Side-chain requirements of a minibinder for an RHS repeat protein

A site built largely from β-strands poses a mixed chemical problem, because a binder must cover exposed tyrosine rings and aliphatic side chains while satisfying the hydroxyls, charges and backbone groups among them. The site studied here belonged to an RHS repeat domain-containing protein from Streptomyces sviceus. All structures were computed, and every binding outcome was inferred from them without any measurement.

Target sequence: MLAYTADGNVDTYTDPGGVTDYEWDAANRLASLTGPANKKTTYEYDSNDVRTKTTYPGNTVQSVTLDNSGRPTGIRNIGPSGRVASDLSYTYAYTAGIESLDGIKIRSLTDNLSRTRTTYQYDSAGRASLAEEVDQSGRKTSLQYCHDPAGNLLSQGSIPGCPGSTVYTYNDTSELIARNGITTNW

Starting design: DDDDFYFYESFIFRESDLDFILIMVRSGAFFFFDDDDRPLELVEARIHKLSDDRYLMILRFRR

Here is the predicted structure of the unmutated complex.
Amino acid sequence: MLAYTADGNVDTYTDPGGVTDYEWDAANRLASLTGPANKKTTYEYDSNDVRTKTTYPGNTVQSVTLDNSGRPTGIRNIGPSGRVASDLSYTYAYTAGIESLDGIKIRSLTDNLSRTRTTYQYDSAGRASLAEEVDQSGRKTSLQYCHDPAGNLLSQGSIPGCPGSTVYTYNDTSELIARNGITTNW
Amino acid sequence: DDDDFYFYESFIFRESDLDFILIMVRSGAFFFFDDDDRPLELVEARIHKLSDDRYLMILRFRR
Repeated sequence: MLAYTADGNVDTYTDPGGVTDYEWDAANRLASLTGPANKKTTYEYDSNDVRTKTTYPGNTVQSVTLDNSGRPTGIRNIGPSGRVASDLSYTYAYTAGIESLDGIKIRSLTDNLSRTRTTYQYDSAGRASLAEEVDQSGRKTSLQYCHDPAGNLLSQGSIPGCPGSTVYTYNDTSELIARNGITTNW
Repeated sequence: DDDDFYFYESFIFRESDLDFILIMVRSGAFFFFDDDDRPLELVEARIHKLSDDRYLMILRFRR
């Protein structure tokens, strides 16, 4: 359940976990998020409105490294003790400039802690169609993406073809639940 | 020791960047909140349209 500010931004979000409060800056950028139990996250932006620093509850800090075209090339999370909690590197499928017209297309992702590398393929409409992960031992895992004619993500896994309208992704460390397309009437 | 303790993250995106955002979320870029080494589990993502080509993603995590 959402409540809105007078400017049309989200003010609060309520779900079974409780109430999340949003703060917006004068440029309509998300300045902070305060989740249940007063868990506050703050955000900082560069001069191009790219979110480049996030400070989480408990003072883990995420930083984003950019290339000359403003595309993320690295995301790192460092805890208050200096421990590196995550360290990710990205490369891109197209030269800079093309992506500014058609969105950002990741060619590869490297997890620098686990030494895992994932590569991505795209269909003729520019949507992600295949991800192949290679772990440190060389073991391969593939994930196929399927989209409906409107471009909504339908399914994932090694299933040939696209079995329907349900969209989900899952693993034990990170699960994204995306429903059929984007709703405006939630 | 809150058994149902949840963490939330959010960001604004354009429809053309959805695949990029989903890859970043799956890569684990958005789920560390303290010095506790245990990774947080993403349990739900919701997408809400705010205005023309402006969307809010709300991510809910637990320990």

The 63-residue binder met the target with three strands, a helix and a loop following the helix. Each mutant was made from the best design so far, termed the baseline, and compared with it. Edits always refer to the binder.

The F11I variant showed unchanged predicted binding. Phe11, in the binder's first strand, only grazed target Arg51, and the branched isoleucine did the same. The aromatic ring therefore seemed to contribute little, and the starting design remained the baseline.

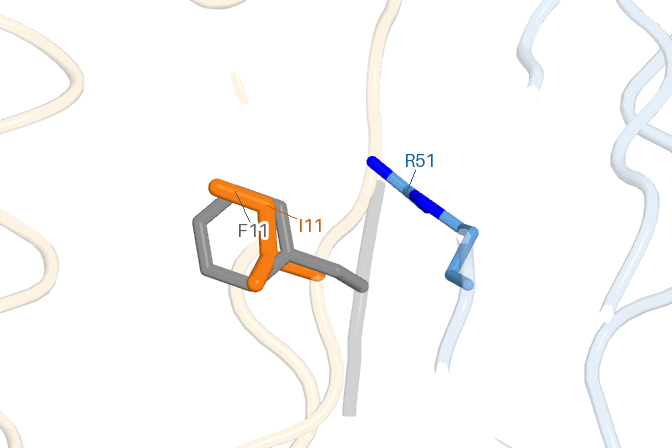
The F11I edit near target Arg51, with the old side chain in gray, the new one in orange and target residues in blue. Dashes in these pictures mark polar contacts in a single prediction; only those that persist from model to model count as bonds in the text.

Following the loop edits F30V, F33Y and D37S, predicted binding was essentially unaltered. Binder position 30 stayed marginal. Phe33 had packed against target Tyr56, whereas tyrosine only brushed target Thr60, and Ser37 replaced a salt bridge to target Arg83 with a hydrogen bond. These contacts may have been dispensable or offset by shifts elsewhere. The edits were not kept.

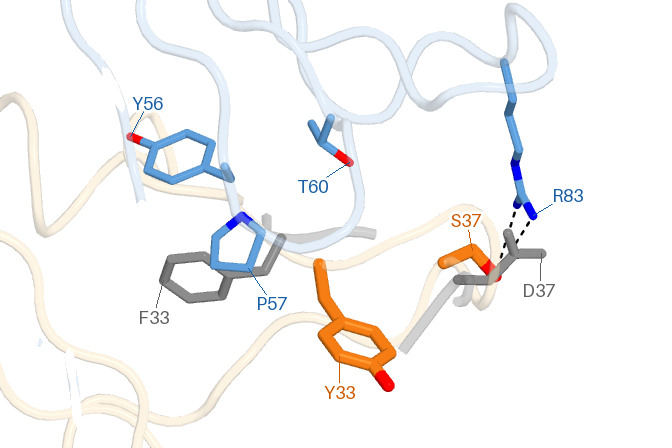
F33Y and D37S, with target Tyr56, Pro57, Thr60 and Arg83.

Relative to the baseline, the mutant carrying D19E, F20N and L56M was predicted to bind better. In the binder's helix, Phe20 had rested on target Pro72, Tyr92, Ile104 and Ile106. Asparagine instead hydrogen-bonded to the backbone of Ile104 and Ile106 and packed against Lys105 and Ile106, suggesting that this hydrophobic-looking patch offered backbone groups that an amide could satisfy and a phenyl ring could not. Glu19 preserved a hydrogen bond to the backbone of target Ala128 and lay against Arg127. Met56, in the third strand, added target Trp24 to the packing on Val10 and Tyr22. No edit could be credited individually, and all three entered the baseline.

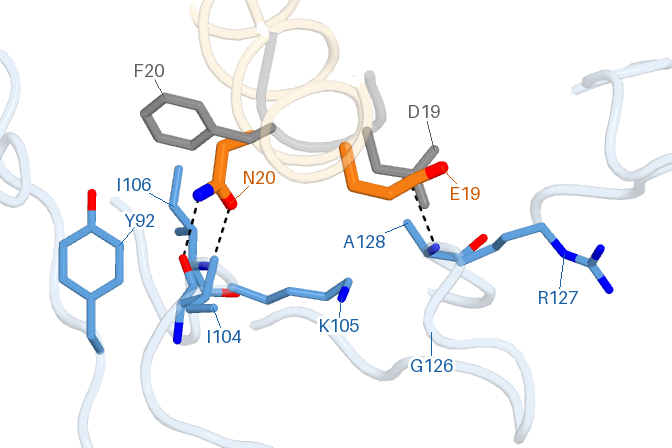
F20N and D19E, with target Tyr92, Ile104 to Ile106 and Gly126 to Ala128.

The predicted affinity of the F5V, F11N and I23W variant came out far behind the baseline. No reliable bound arrangement emerged, so new contacts could not be assigned. Binder Phe5 and Phe11 had been peripheral, while Ile23 in the helix had packed against target Ile106 and Tyr120. Crowding by the bulky indole was a plausible cause, although the other edits could have contributed. The mutant was discarded.

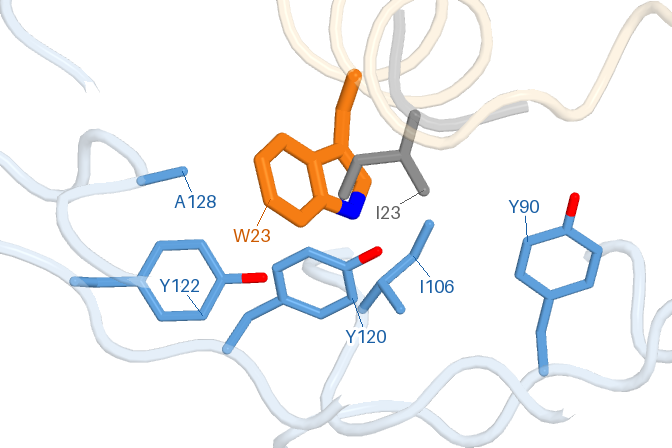
I23W, with target Tyr90, Ile106, Tyr120, Tyr122 and Ala128.

F11Y, E19T and R26I on the binder left predicted binding flat. Tyr11 packed more fully against target Arg51. Thr19 traded target Arg127 and Ala128 for packing on Tyr122 and a hydrogen bond to the Gly126 backbone, so a shorter polar residue found alternative partners. At helix position 26, isoleucine lost the arginine's contact with target Trp186 and made only glancing ones. The baseline stood.

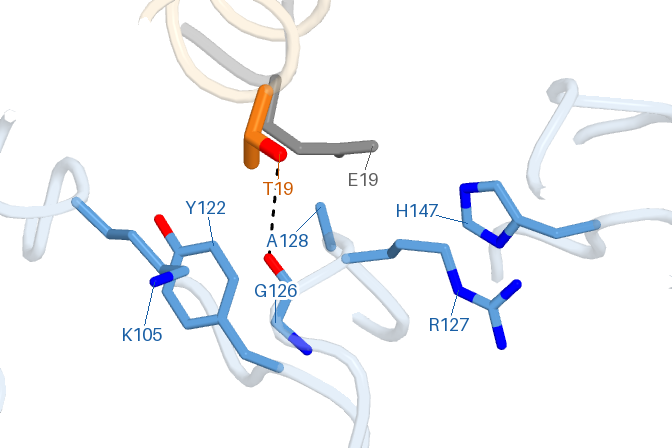
E19T, with target Lys105, Tyr122, Gly126, Arg127, Ala128 and His147.

The Y8E, I23S and L50Y variant showed far poorer predicted binding, with no dependable model of the complex. Tyr8, in the binder's first strand, had packed on target Tyr13, Asp15, Leu33 and Pro36 and hydrogen-bonded to Asp15. Glutamate would remove the ring and bring a like charge toward that aspartate. Ser23 would give up hydrophobic packing, whereas Leu50 had made little contact. Both mutants that replaced Ile23 had thus fared badly, but neither isolated it. These edits were dropped.

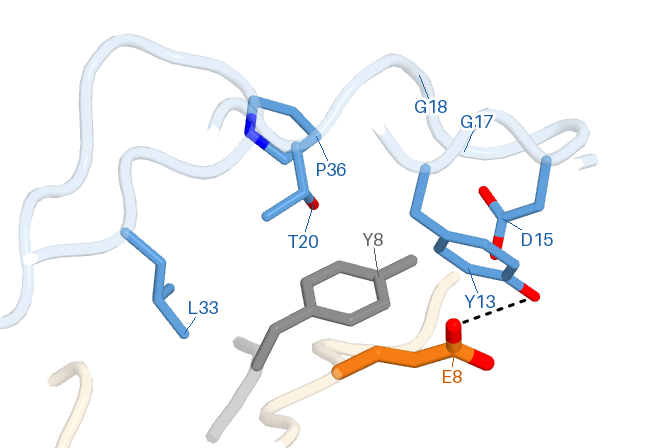
Y8E, with target Tyr13, Asp15, Gly17, Gly18, Thr20, Leu33 and Pro36.

Following V25T, F32M and I47L, predicted binding was about the same. In the binder's loop, flexible Met32 packed against target Tyr56 and Thr60, where phenylalanine had only skimmed Tyr56. However, Thr25 in the helix lost contact with target Trp186, and Leu47 in the second strand had no lasting partner. Gains and losses may have cancelled, and nothing was carried forward.

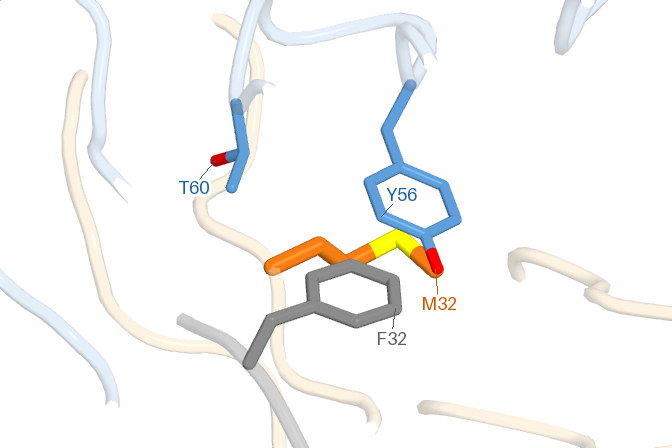
F32M, with target Tyr56 and Thr60.

Relative to the baseline, D3Y was expected to bind about equally. Neither aspartate nor tyrosine at this position near the binder's N-terminus held a stable target contact, which probably explained why so large a chemical change mattered so little. Asp3 was retained.

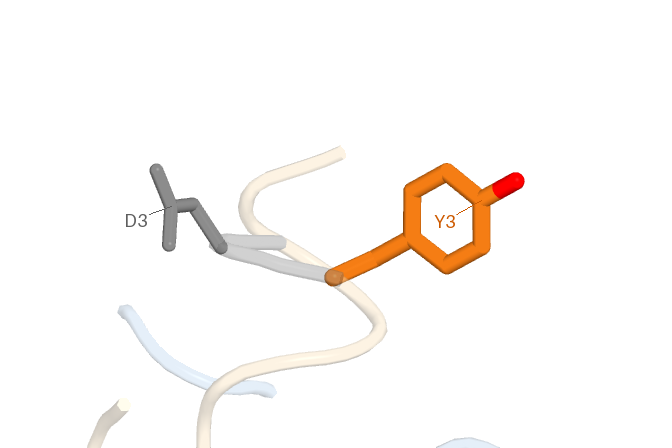
D3Y, with the old binder superposed on the new pose and no target residue close enough to be drawn.

The modelled affinity of the L22I, R26F and R46M variant came out even with the baseline. In the binder's helix, Ile22 packed on target Leu153, and Phe26 lay against Tyr168 in place of Trp186. In the second strand, Met46 still packed on target Tyr13 but lost the arginine's hydrogen bond to it. The new hydrophobic contacts brought no net benefit and were not adopted.

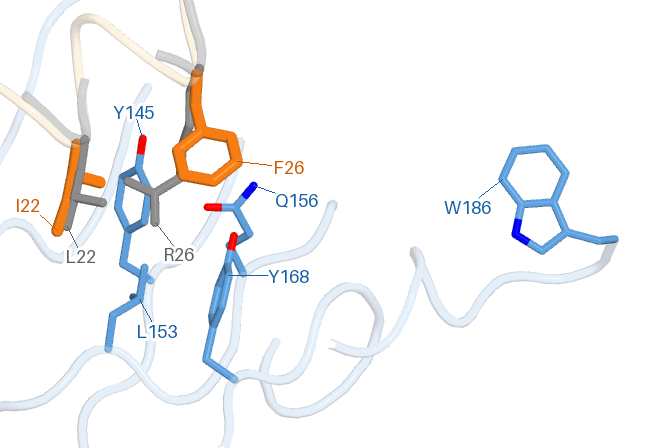
R26F and L22I, with target Tyr145, Leu153, Gln156, Tyr168 and Trp186.

R26M alone on the binder also left predicted binding flat. Methionine gave up the packing on target Trp186 and lightly touched Gln156 and Tyr168. Together with the isoleucine and phenylalanine mutants, this suggested that the arginine's charge and contact were both inessential. Arg26 stayed in the baseline.

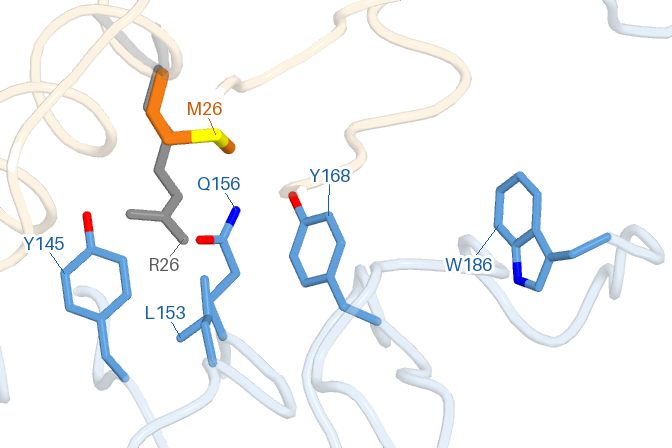
R26M, with target Tyr145, Leu153, Gln156, Tyr168 and Trp186.

The F32Q variant showed better predicted binding and became the baseline. Glutamine packed against target Tyr56 and Thr60, improving on the phenylalanine's slight contact, and neighboring binder Phe33 gained packing on target Arg83. A slender, polar side chain may have suited these hydroxyl-bearing residues. Methionine had reached the same pair without an overall gain, although alongside other edits, so the packing alone did not fully explain the result.

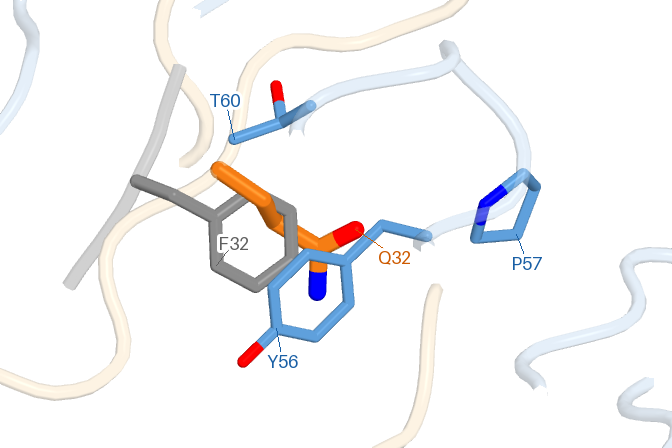
F32Q, with target Tyr56, Pro57 and Thr60.

Following S10D, predicted binding was reduced. Ser10, in the binder's first strand, had packed on and hydrogen-bonded to target Tyr22, and had made backbone hydrogen bonds with Tyr43 and Arg51. Aspartate kept only a slight contact with Arg51. The binder shifted, and its Tyr8 lost the hydrogen bond to target Asp15. A larger, charged group apparently fitted poorly despite the nearby arginine, and the edit was rejected.

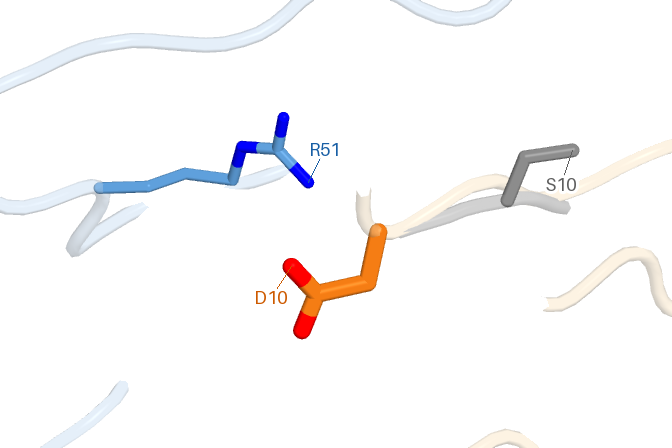
S10D near target Arg51, with the old binder superposed on the new pose.

Relative to the baseline, S10A was likewise predicted to bind worse. Alanine retained the backbone hydrogen bond with target Arg51 but lost the interactions with Tyr22 and Tyr43. Since alanine is essentially serine without its hydroxyl, small size was evidently insufficient. Both substitutions pointed to the value of the hydroxyl that paired with Tyr22, and Ser10 was kept.

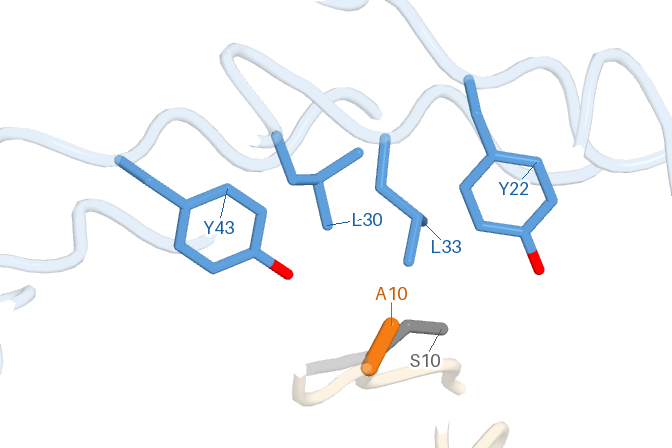
S10A, with target Tyr22, Leu30, Leu33 and Tyr43.

The predicted affinity of the F7Y, D35E and H48F variant came out ahead of the baseline. Tyr7, in the binder's first strand, preserved packing on target Lys39 and Pro57 and added a hydrogen bond to Lys39. In the loop, Asp35 had scarcely reached that lysine, whereas the longer glutamate formed a salt bridge with it and also packed on Pro57. Phe48, in the second strand, lost the histidine's hydrogen bond to target Glu175 but covered Tyr13 as well as Leu2. Better pairing of the lysine and wider nonpolar coverage could each have helped, and the three edits were carried forward together.

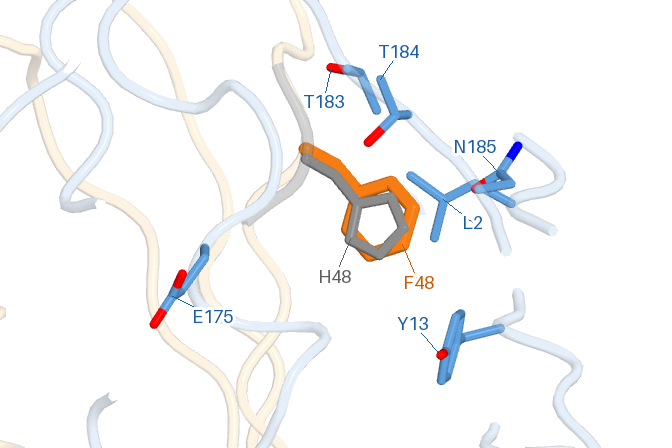
H48F, with target Leu2, Tyr13, Glu175 and Thr183 to Asn185.

D3Y, F11L and F31A on the binder gave no clear change in computed binding. Tyr3 again found no steady partner, and Leu11 remained at the fringe of target Arg51. In the loop, Phe31 had packed on target Asn77 and Ala85. Alanine still touched Ala85 and made a backbone hydrogen bond with Asn77, perhaps compensating for the missing ring. The baseline was unchanged.

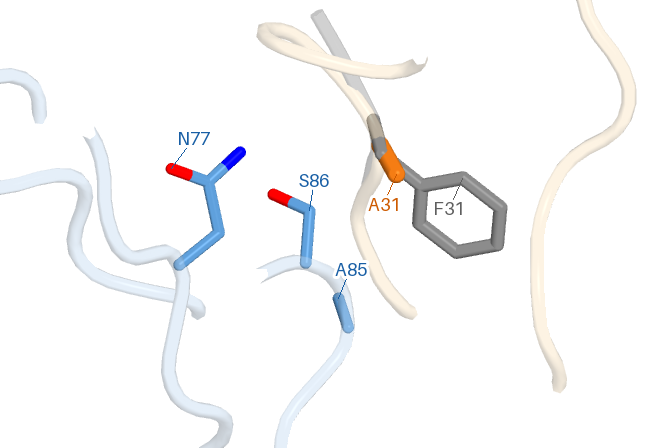
F31A, with target Asn77, Ala85 and Ser86.

The E9D, M24Q and E44A variant showed predicted binding similar to the baseline. Asp9, in the binder's first strand, preserved hydrogen bonds to target Tyr43 and Tyr56 and the salt bridge to Arg51, suggesting that the carboxylate mattered more than its reach. Gln24 in the helix kept packing on target Ile75 and Tyr90 but lost Pro72 and Ile106. Ala44 removed a like charge near target Asp15, without net benefit in this combination. The edits were not retained.

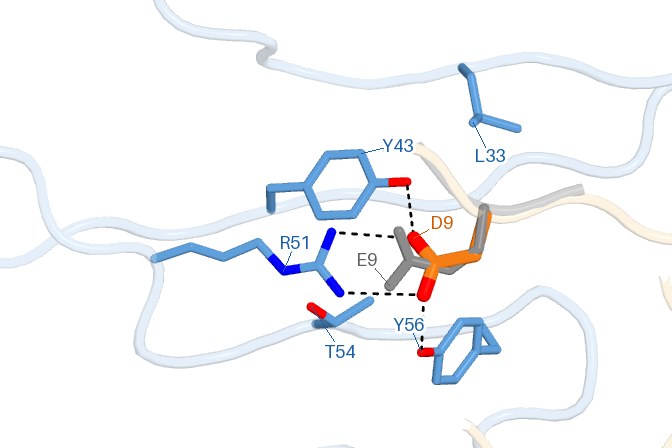
E9D, with target Leu33, Tyr43, Arg51, Thr54 and Tyr56.

The best design overall combined F7Y, D19E, F20N, F32Q, D35E, H48F and L56M. It was predicted to bind far better than the starting design, and its interface was modelled with confidence.

Final design: DDDDFYYYESFIFRESDLENILIMVRSGAFFQFDEDDRPLELVEARIFKLSDDRYMMILRFRR

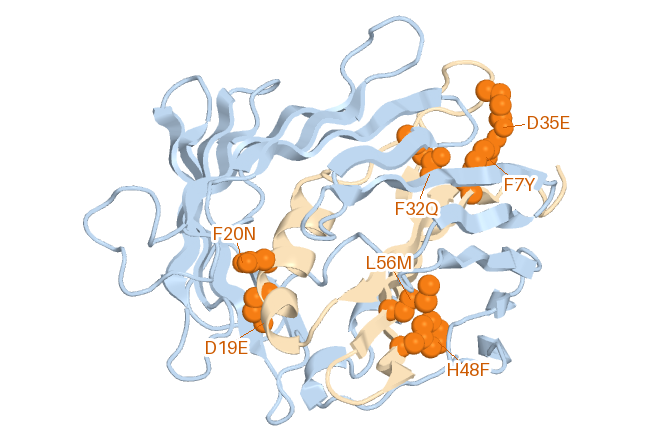
The whole final complex, with the target in pale blue, the binder in pale orange and side chains that differ from the start as orange spheres.

The predictions favored a first binder strand with precisely matched polar groups: serine at position 10 for target Tyr22, an acid at 9 for Tyr43, Arg51 and Tyr56, and tyrosine at 8 for Asp15. Glutamine was preferred to phenylalanine at loop position 32, against target Tyr56 and Thr60. Evidence from combined edits supported asparagine at binder position 20 for the backbone of target Ile104 and Ile106, glutamate at 19 beside Arg127, and Tyr7 and Glu35 around target Lys39. It also supported hydrophobic packing by binder Ile23 on target Ile106 and Tyr120, by Phe48 on Leu2 and Tyr13, and by Met56 on Val10 and Tyr22.

Binder positions 3, 11 and 26 offered little predicted gain. The predictions argued most directly against alanine or aspartate at position 10. Less certainly, because other edits accompanied them, they argued against an acid at 8 and against a much larger or a small polar side chain at 23.